Side-chain swaps in a minibinder against a prophage protein

A histidine, set beside a glutamate on a helix, was the most distinctive residue of a site that mixed acidic and hydrophobic side chains. The site belonged to the target, a prophage protein from Enterobacteriaceae, and the binder was a helical minibinder of 94 residues.

Target sequence: MKRDVFEVITDAEHAIGYTNQALAVLDLWLDSMGIEDDTEANRIAAVHSLVHESLTWLKKATGINEE

Starting design: STEEEMNEARIQKFKGELETLKEAKQRKKKRKKEVKENPGSKFAQKRYEAAIENADGFEAVLELMLENLIKMSGGDDPYVQEAAKEFEEIVKSD

Here is the predicted structure of the unmutated complex.
């Protein structure tokens, strides 16, 4: 059974939206952290960077970067 | 001061996210046009639904960011008020 490429693209476009929202929430989380917890802030920043890389690949796969 | 620098960074971050919201709304408008040009296309309809959900979801998150910005700055900061006005203009542009 073949997967419809347009359905895959549409699913990826949904993921882009949720990924953008996650990045914004991670930014809020980082902003809420005090200076006393640099280790935890660094962990959250690392997650943010990984999520951002995922967003970049999703945009590439869907062609949204060229819109 | 460090607090003033952090508030400025929060304002600049929020303005960056306003650009992302503008892009999401532009994409929503584009997908709406594609539905009109391709009646009966399930692909066009699903892309439009995704664009609506993405724009609405991101707008809700930006409301949280604005609430945080107002809380941290005290609400009287003229740059915060300008950012809030810009946000409302983007929201109303639908």
């Amino acid at each position: 059974m073949k997967r419809d490429v347009f359905e895959v693209i549409t699913d990826a476009e949904h993921a882009i939206g949720y990924t953008n929202q996650a990045l914004a929430v991670l930014d809020l989380w980082l902003d809420s952290m005090g200076i006393e917890d640099d280790t935890e802030a660094n962990r959250i920043a690392a997650v943010h960077s990984l999520v951002h890389e995922s967003l970049t690949w999703l945009k590439k796969a869907t062609g949204i970067n060229e819109e | 001061s460090t607090e003033e620098e952090m508030n400025e960074a929060r304002i600049q971050k929020f303005k960056g996210e306003l650009e992302t919201l503008k892009e999401a709304k532009q994409r929503k408008k584009k997908r709406k046009k594609e539905v009109k040009e391709n009646p009966g296309s399930k692909f066009a309809q699903k892309r439009y639904e995704a664009a609506i959900e993405n724009a609405d979801g991101f707008e809700a998150v930006l409301e949280l960011m604005l609430e945080n910005l107002i809380k941290m700055s005290g609400g009287d900061d003229p740059y915060v008020q300008e950012a809030a006005k810009e946000f409302e203009e983007i929201v109303k542009s639908d």

All the structures and binding effects described here were predicted by computation, and none was measured. Each mutant was compared with the working design, meaning the best sequence up to that point.

The first mutant carried R31H in the binder's first helix. The starting design had no reliable pose, so the arginine's partners were unknown. In silico the two performed about equally, and the swap was left behind. The mutant had no reliable pose either.

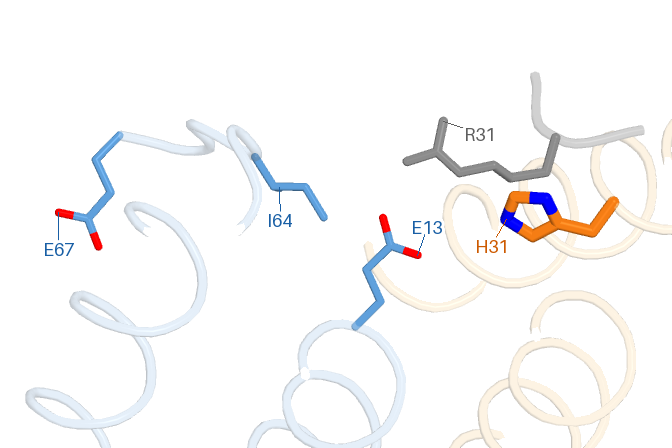
Binder swap R31H near target E13, I64 and E67, with the old side chain gray, the new one orange and target residues blue. Only one of the repeated predictions is pictured each time, with dashes for its possible hydrogen bonds; the discussion ignores those that don't recur across predictions.

The next mutant paired K30E in the first helix with R47L in the second, again with no known contacts for the old residues. It underperformed in silico and was dropped. Its pose remained uncertain. Losing positive charge may have suited this acidic target poorly, but neither swap could be blamed alone.

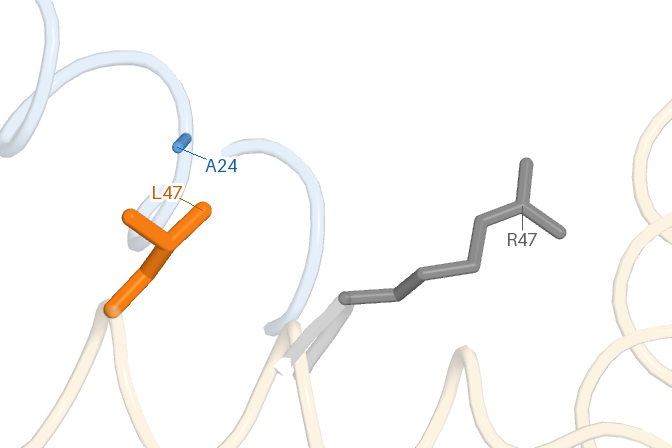
Binder swap R47L near target A24, with the old binder laid onto the new pose.

A50I replaced a second-helix alanine whose contacts were likewise unknown. This mutant outperformed the start in silico and became the working design. A credible pose now appeared, with the isoleucine resting against target T10, E13 and H14. The larger hydrophobic side chain probably covered a surface that alanine could not reach.

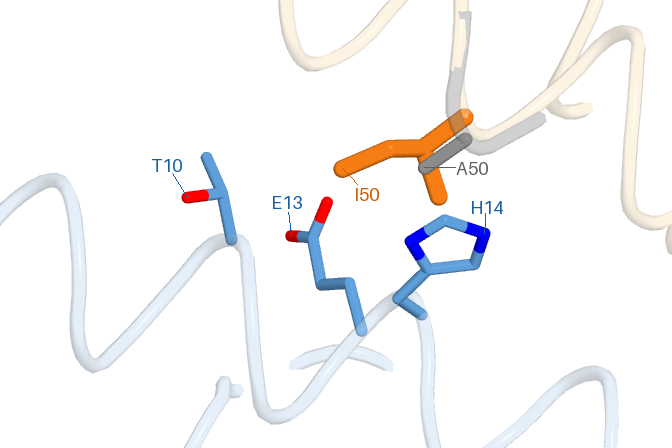
Binder swap A50I with target T10, E13 and H14.

One turn away, R47V replaced an arginine that formed a salt bridge with target E13. The mutant underperformed by a wide margin in silico and was discarded. It could no longer be placed reliably on the target, which suggested that the charge pair had helped to fix the binder's position.

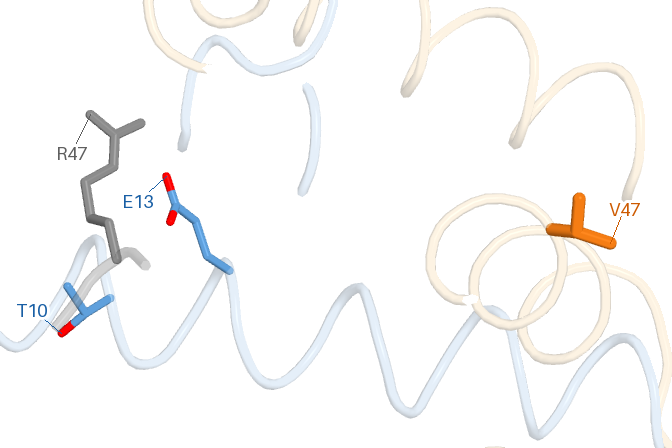
Binder swap R47V near target T10 and E13, with the mutant laid onto the earlier pose.

R10H and F58L came together. In the first helix, the arginine had lain against target D31 and formed a salt bridge with it; in the second, the phenylalanine had touched target N20 and Q21. In silico the pair far outperformed the working design, and both swaps were carried forward. The histidine touched target D31 without a salt bridge, and the leucine kept Q21. Binder K13 moved its salt bridge from target D27 to D31, and binder E17 and T20 reached target A24 and N20, respectively, while binder E53 and N68 lost contacts. The helices seemed to have resettled, though this mutant could not show which swap was responsible.

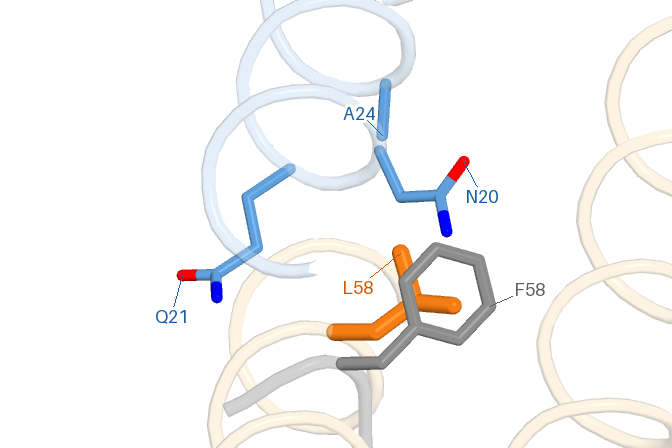
Binder swap F58L with target N20, Q21 and A24.

K13R changed that first-helix lysine, which leaned on target D27 and paired with D31. The mutant outperformed the working design in silico and took its place. Arginine kept those interactions and also reached target L30, while binder M6 met target G34 and binder H10 hydrogen-bonded to the backbone of target D31. Its longer side chain and broad, flat tip probably added packing while preserving the charge.

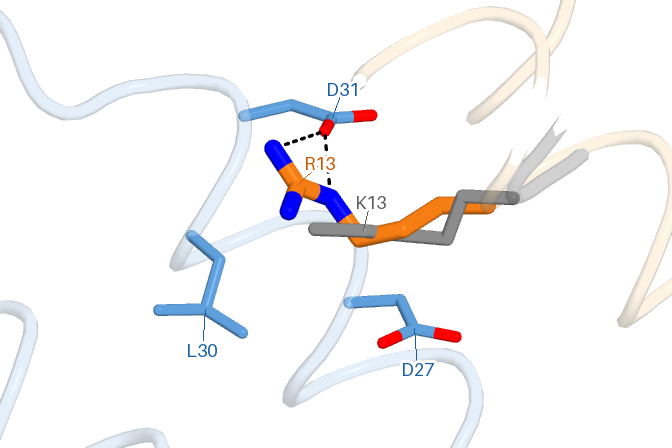
Binder swap K13R with target D27, L30 and D31.

In the second helix, M65F replaced a methionine nestled against target D27 and L28. This swap underperformed in silico, so methionine stayed. The ring kept those neighbours and added target D31, but among other shifts, binder R13 lost target L30 and binder H10 lost its bond to the target backbone. A rigid ring may have disturbed the fit nearby.

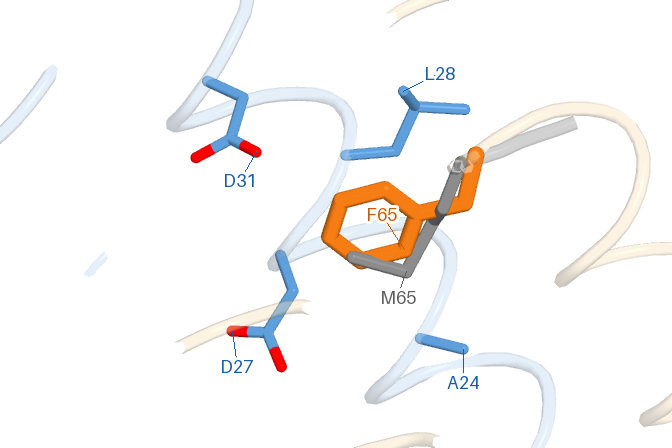
Binder swap M65F with target A24, D27, L28 and D31.

R31K altered a first-helix arginine that by now formed a salt bridge with target E13. The mutant heavily underperformed in silico and was set aside. No dependable pose remained. Since lysine preserved the charge, arginine's reach or hydrogen-bonding geometry probably mattered. The earlier histidine swap at this position had been made when there was no settled pose to lose.

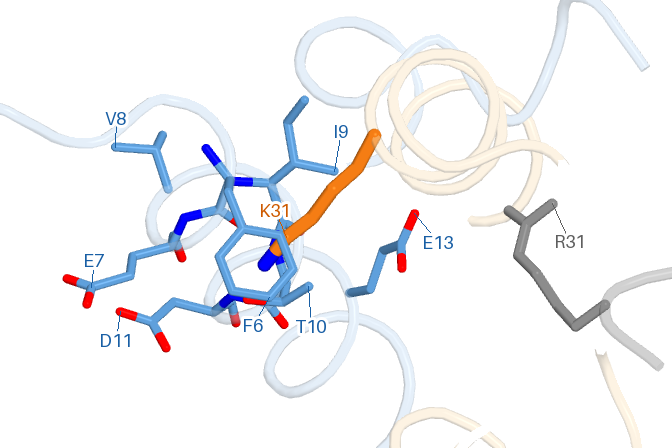
Binder swap R31K near target F6, I9, T10 and E13, with the mutant laid onto the earlier pose.

Early in the first helix, M6F replaced a methionine that touched target G34, in a loop. The mutant ran about level with the working design in silico and was not adopted. The phenylalanine found no lasting partner, so the methionine's contact probably contributed little.

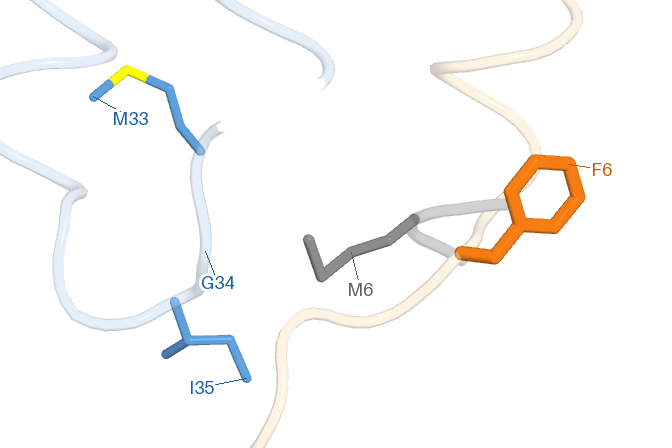
Binder swap M6F with target M33, G34 and I35.

A51V enlarged a second-helix alanine that had no consistent contact with the target. In silico it underperformed severely, and alanine was retained. The valine only grazed target E13, while binder L58 lost target Q21 and binder R27 came close to the similarly charged target K59. The branched side chain may have nudged the binder out of position.

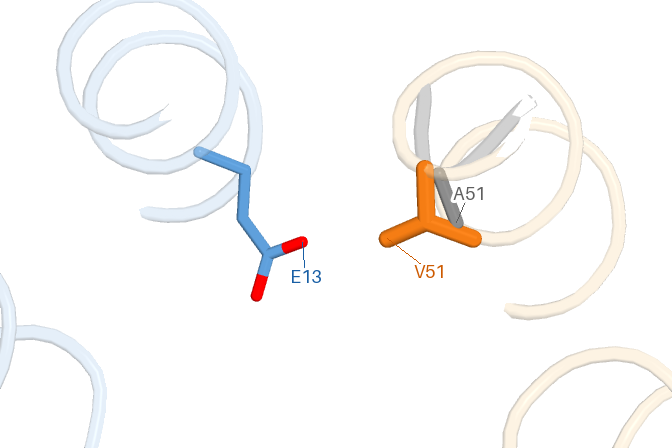
Binder swap A51V with target E13.

R13G removed the first-helix side chain that lay along target D27 and L30 and paired with D31. The mutant greatly underperformed the working design in silico and went no further. Glycine scarcely reached target D27, and binder M6 and H10 lost the contacts that had arrived with arginine. Lost charge and packing were the likely causes, perhaps compounded by glycine's tendency to loosen helices.

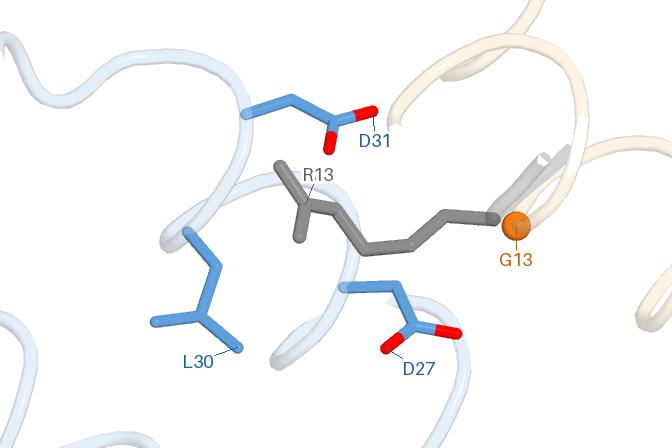
Binder swap R13G with target D27, L30 and D31.

R13N replaced the same arginine, with the same partners. It underperformed in silico, though by less than glycine, and arginine remained. Asparagine touched target D27 and hydrogen-bonded to D31, but did not reach L30. A short, neutral amide apparently supplied only part of what arginine offered.

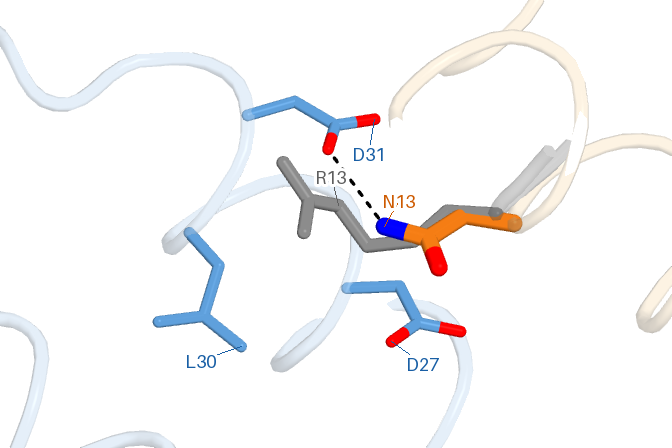
Binder swap R13N with target D27, L30 and D31.

H10R put the starting residue back in the first helix, where histidine had touched target D31 and hydrogen-bonded to its backbone. The mutant outperformed the working design in silico and succeeded it. Arginine made the same contacts, and distant binder K30 gained target E67, so the local contacts did not explain the result. Extra positive charge near an acidic surface may have helped. The result also suggested that F58L had driven the earlier joint gain, although that swap was never tested alone.

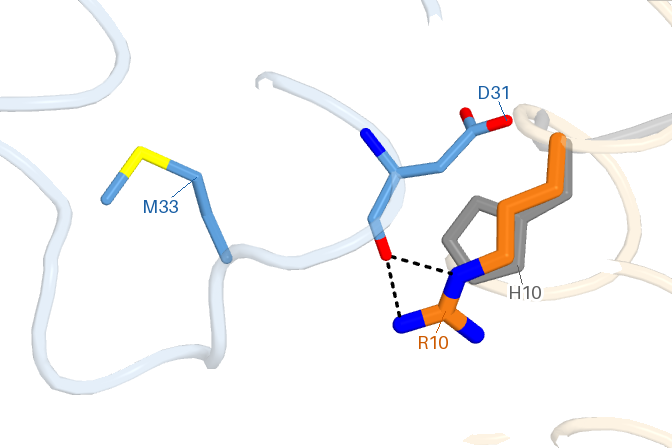
Binder swap H10R with target D31 and M33.

M65W changed the second-helix methionine lying against target D27 and L28. In silico the mutant underperformed by a large margin and was rejected. Tryptophan touched the same residues, but binder T2, M6 and R13 lost target I35, G34 and L30, respectively. As with phenylalanine, bulk here seemed to displace the first helix, and the larger ring cost more.

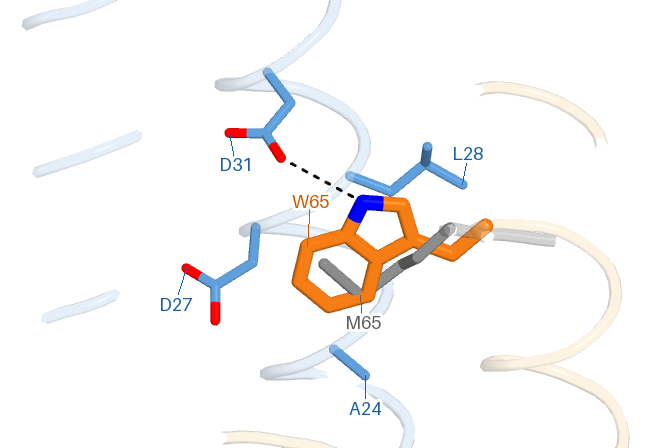
Binder swap M65W with target A24, D27, L28 and D31.

R47H and M72A were combined in the second helix, where the arginine formed salt bridges with target E13 and E67 and the methionine only brushed target D31. The pair strongly underperformed in silico, and neither swap was kept. Histidine hydrogen-bonded to target T10 in place of the salt bridges, alanine made no lasting contact, and binder F43 lost target I9 and T10. Loss of the arginine was the likelier cause, given R47V, but M72A could have contributed.

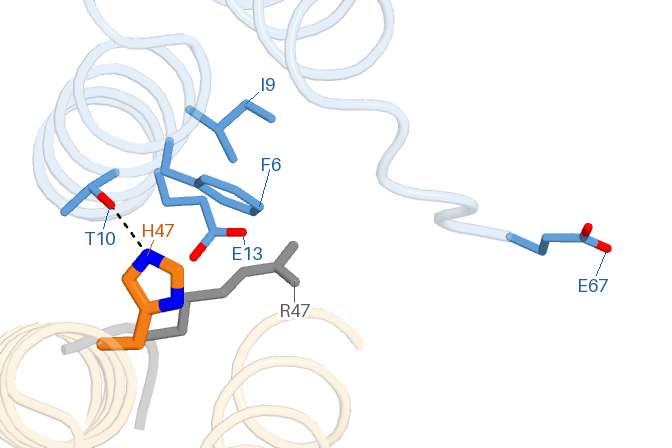
Binder swap R47H with target F6, I9, T10, E13 and E67.

T20W and R27K changed first-helix residues that rested on target N20 and I64, respectively. This mutant underperformed sharply in silico, leaving the working design unchanged. Tryptophan merely skimmed target N20 and H52, and lysine hardly met I64. Binder K30, R31 and R47 all lost their hold on target E67. That disruption plausibly explained the drop, though it could not be assigned to either swap.

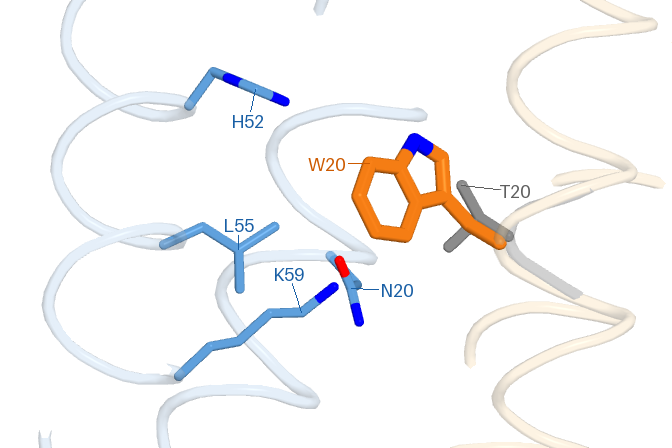
Binder swap T20W with target N20, H52, L55 and K59.

The best design overall was the one produced by H10R, which differed from the start by K13R, A50I and F58L. It far outperformed the start in silico, and its interface was predicted with confidence.

Final design: STEEEMNEARIQRFKGELETLKEAKQRKKKRKKEVKENPGSKFAQKRYEIAIENADGLEAVLELMLENLIKMSGGDDPYVQEAAKEFEEIVKSD

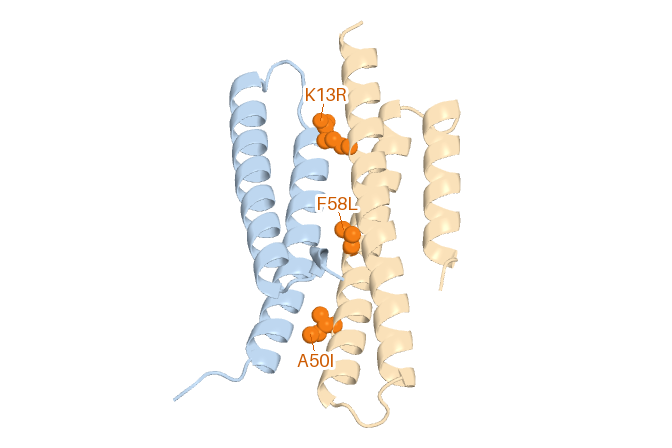
The final complex, with the target pale blue, the binder pale orange and the side chains that differ from the start as orange spheres.

The predictions favored a binder that met the acidic patches at both ends of the site with arginine. At one end, binder R10 and R13 engaged target D31, with R13 also lying along target D27 and L30. At the other, binder R31 and R47 formed salt bridges with target E13 and E67. Between these patches, the favored side chains were hydrophobic and moderate in size: isoleucine at binder position 50 against target T10, E13 and H14, probably leucine at 58 against target Q21, and flexible methionine at 65 against target D27 and L28.

The predictions also favored keeping alanine at binder position 51. They weighed against aromatic rings at 65, against short or uncharged residues at 13 and 47, and against treating lysine as a substitute for arginine at 13 or 31.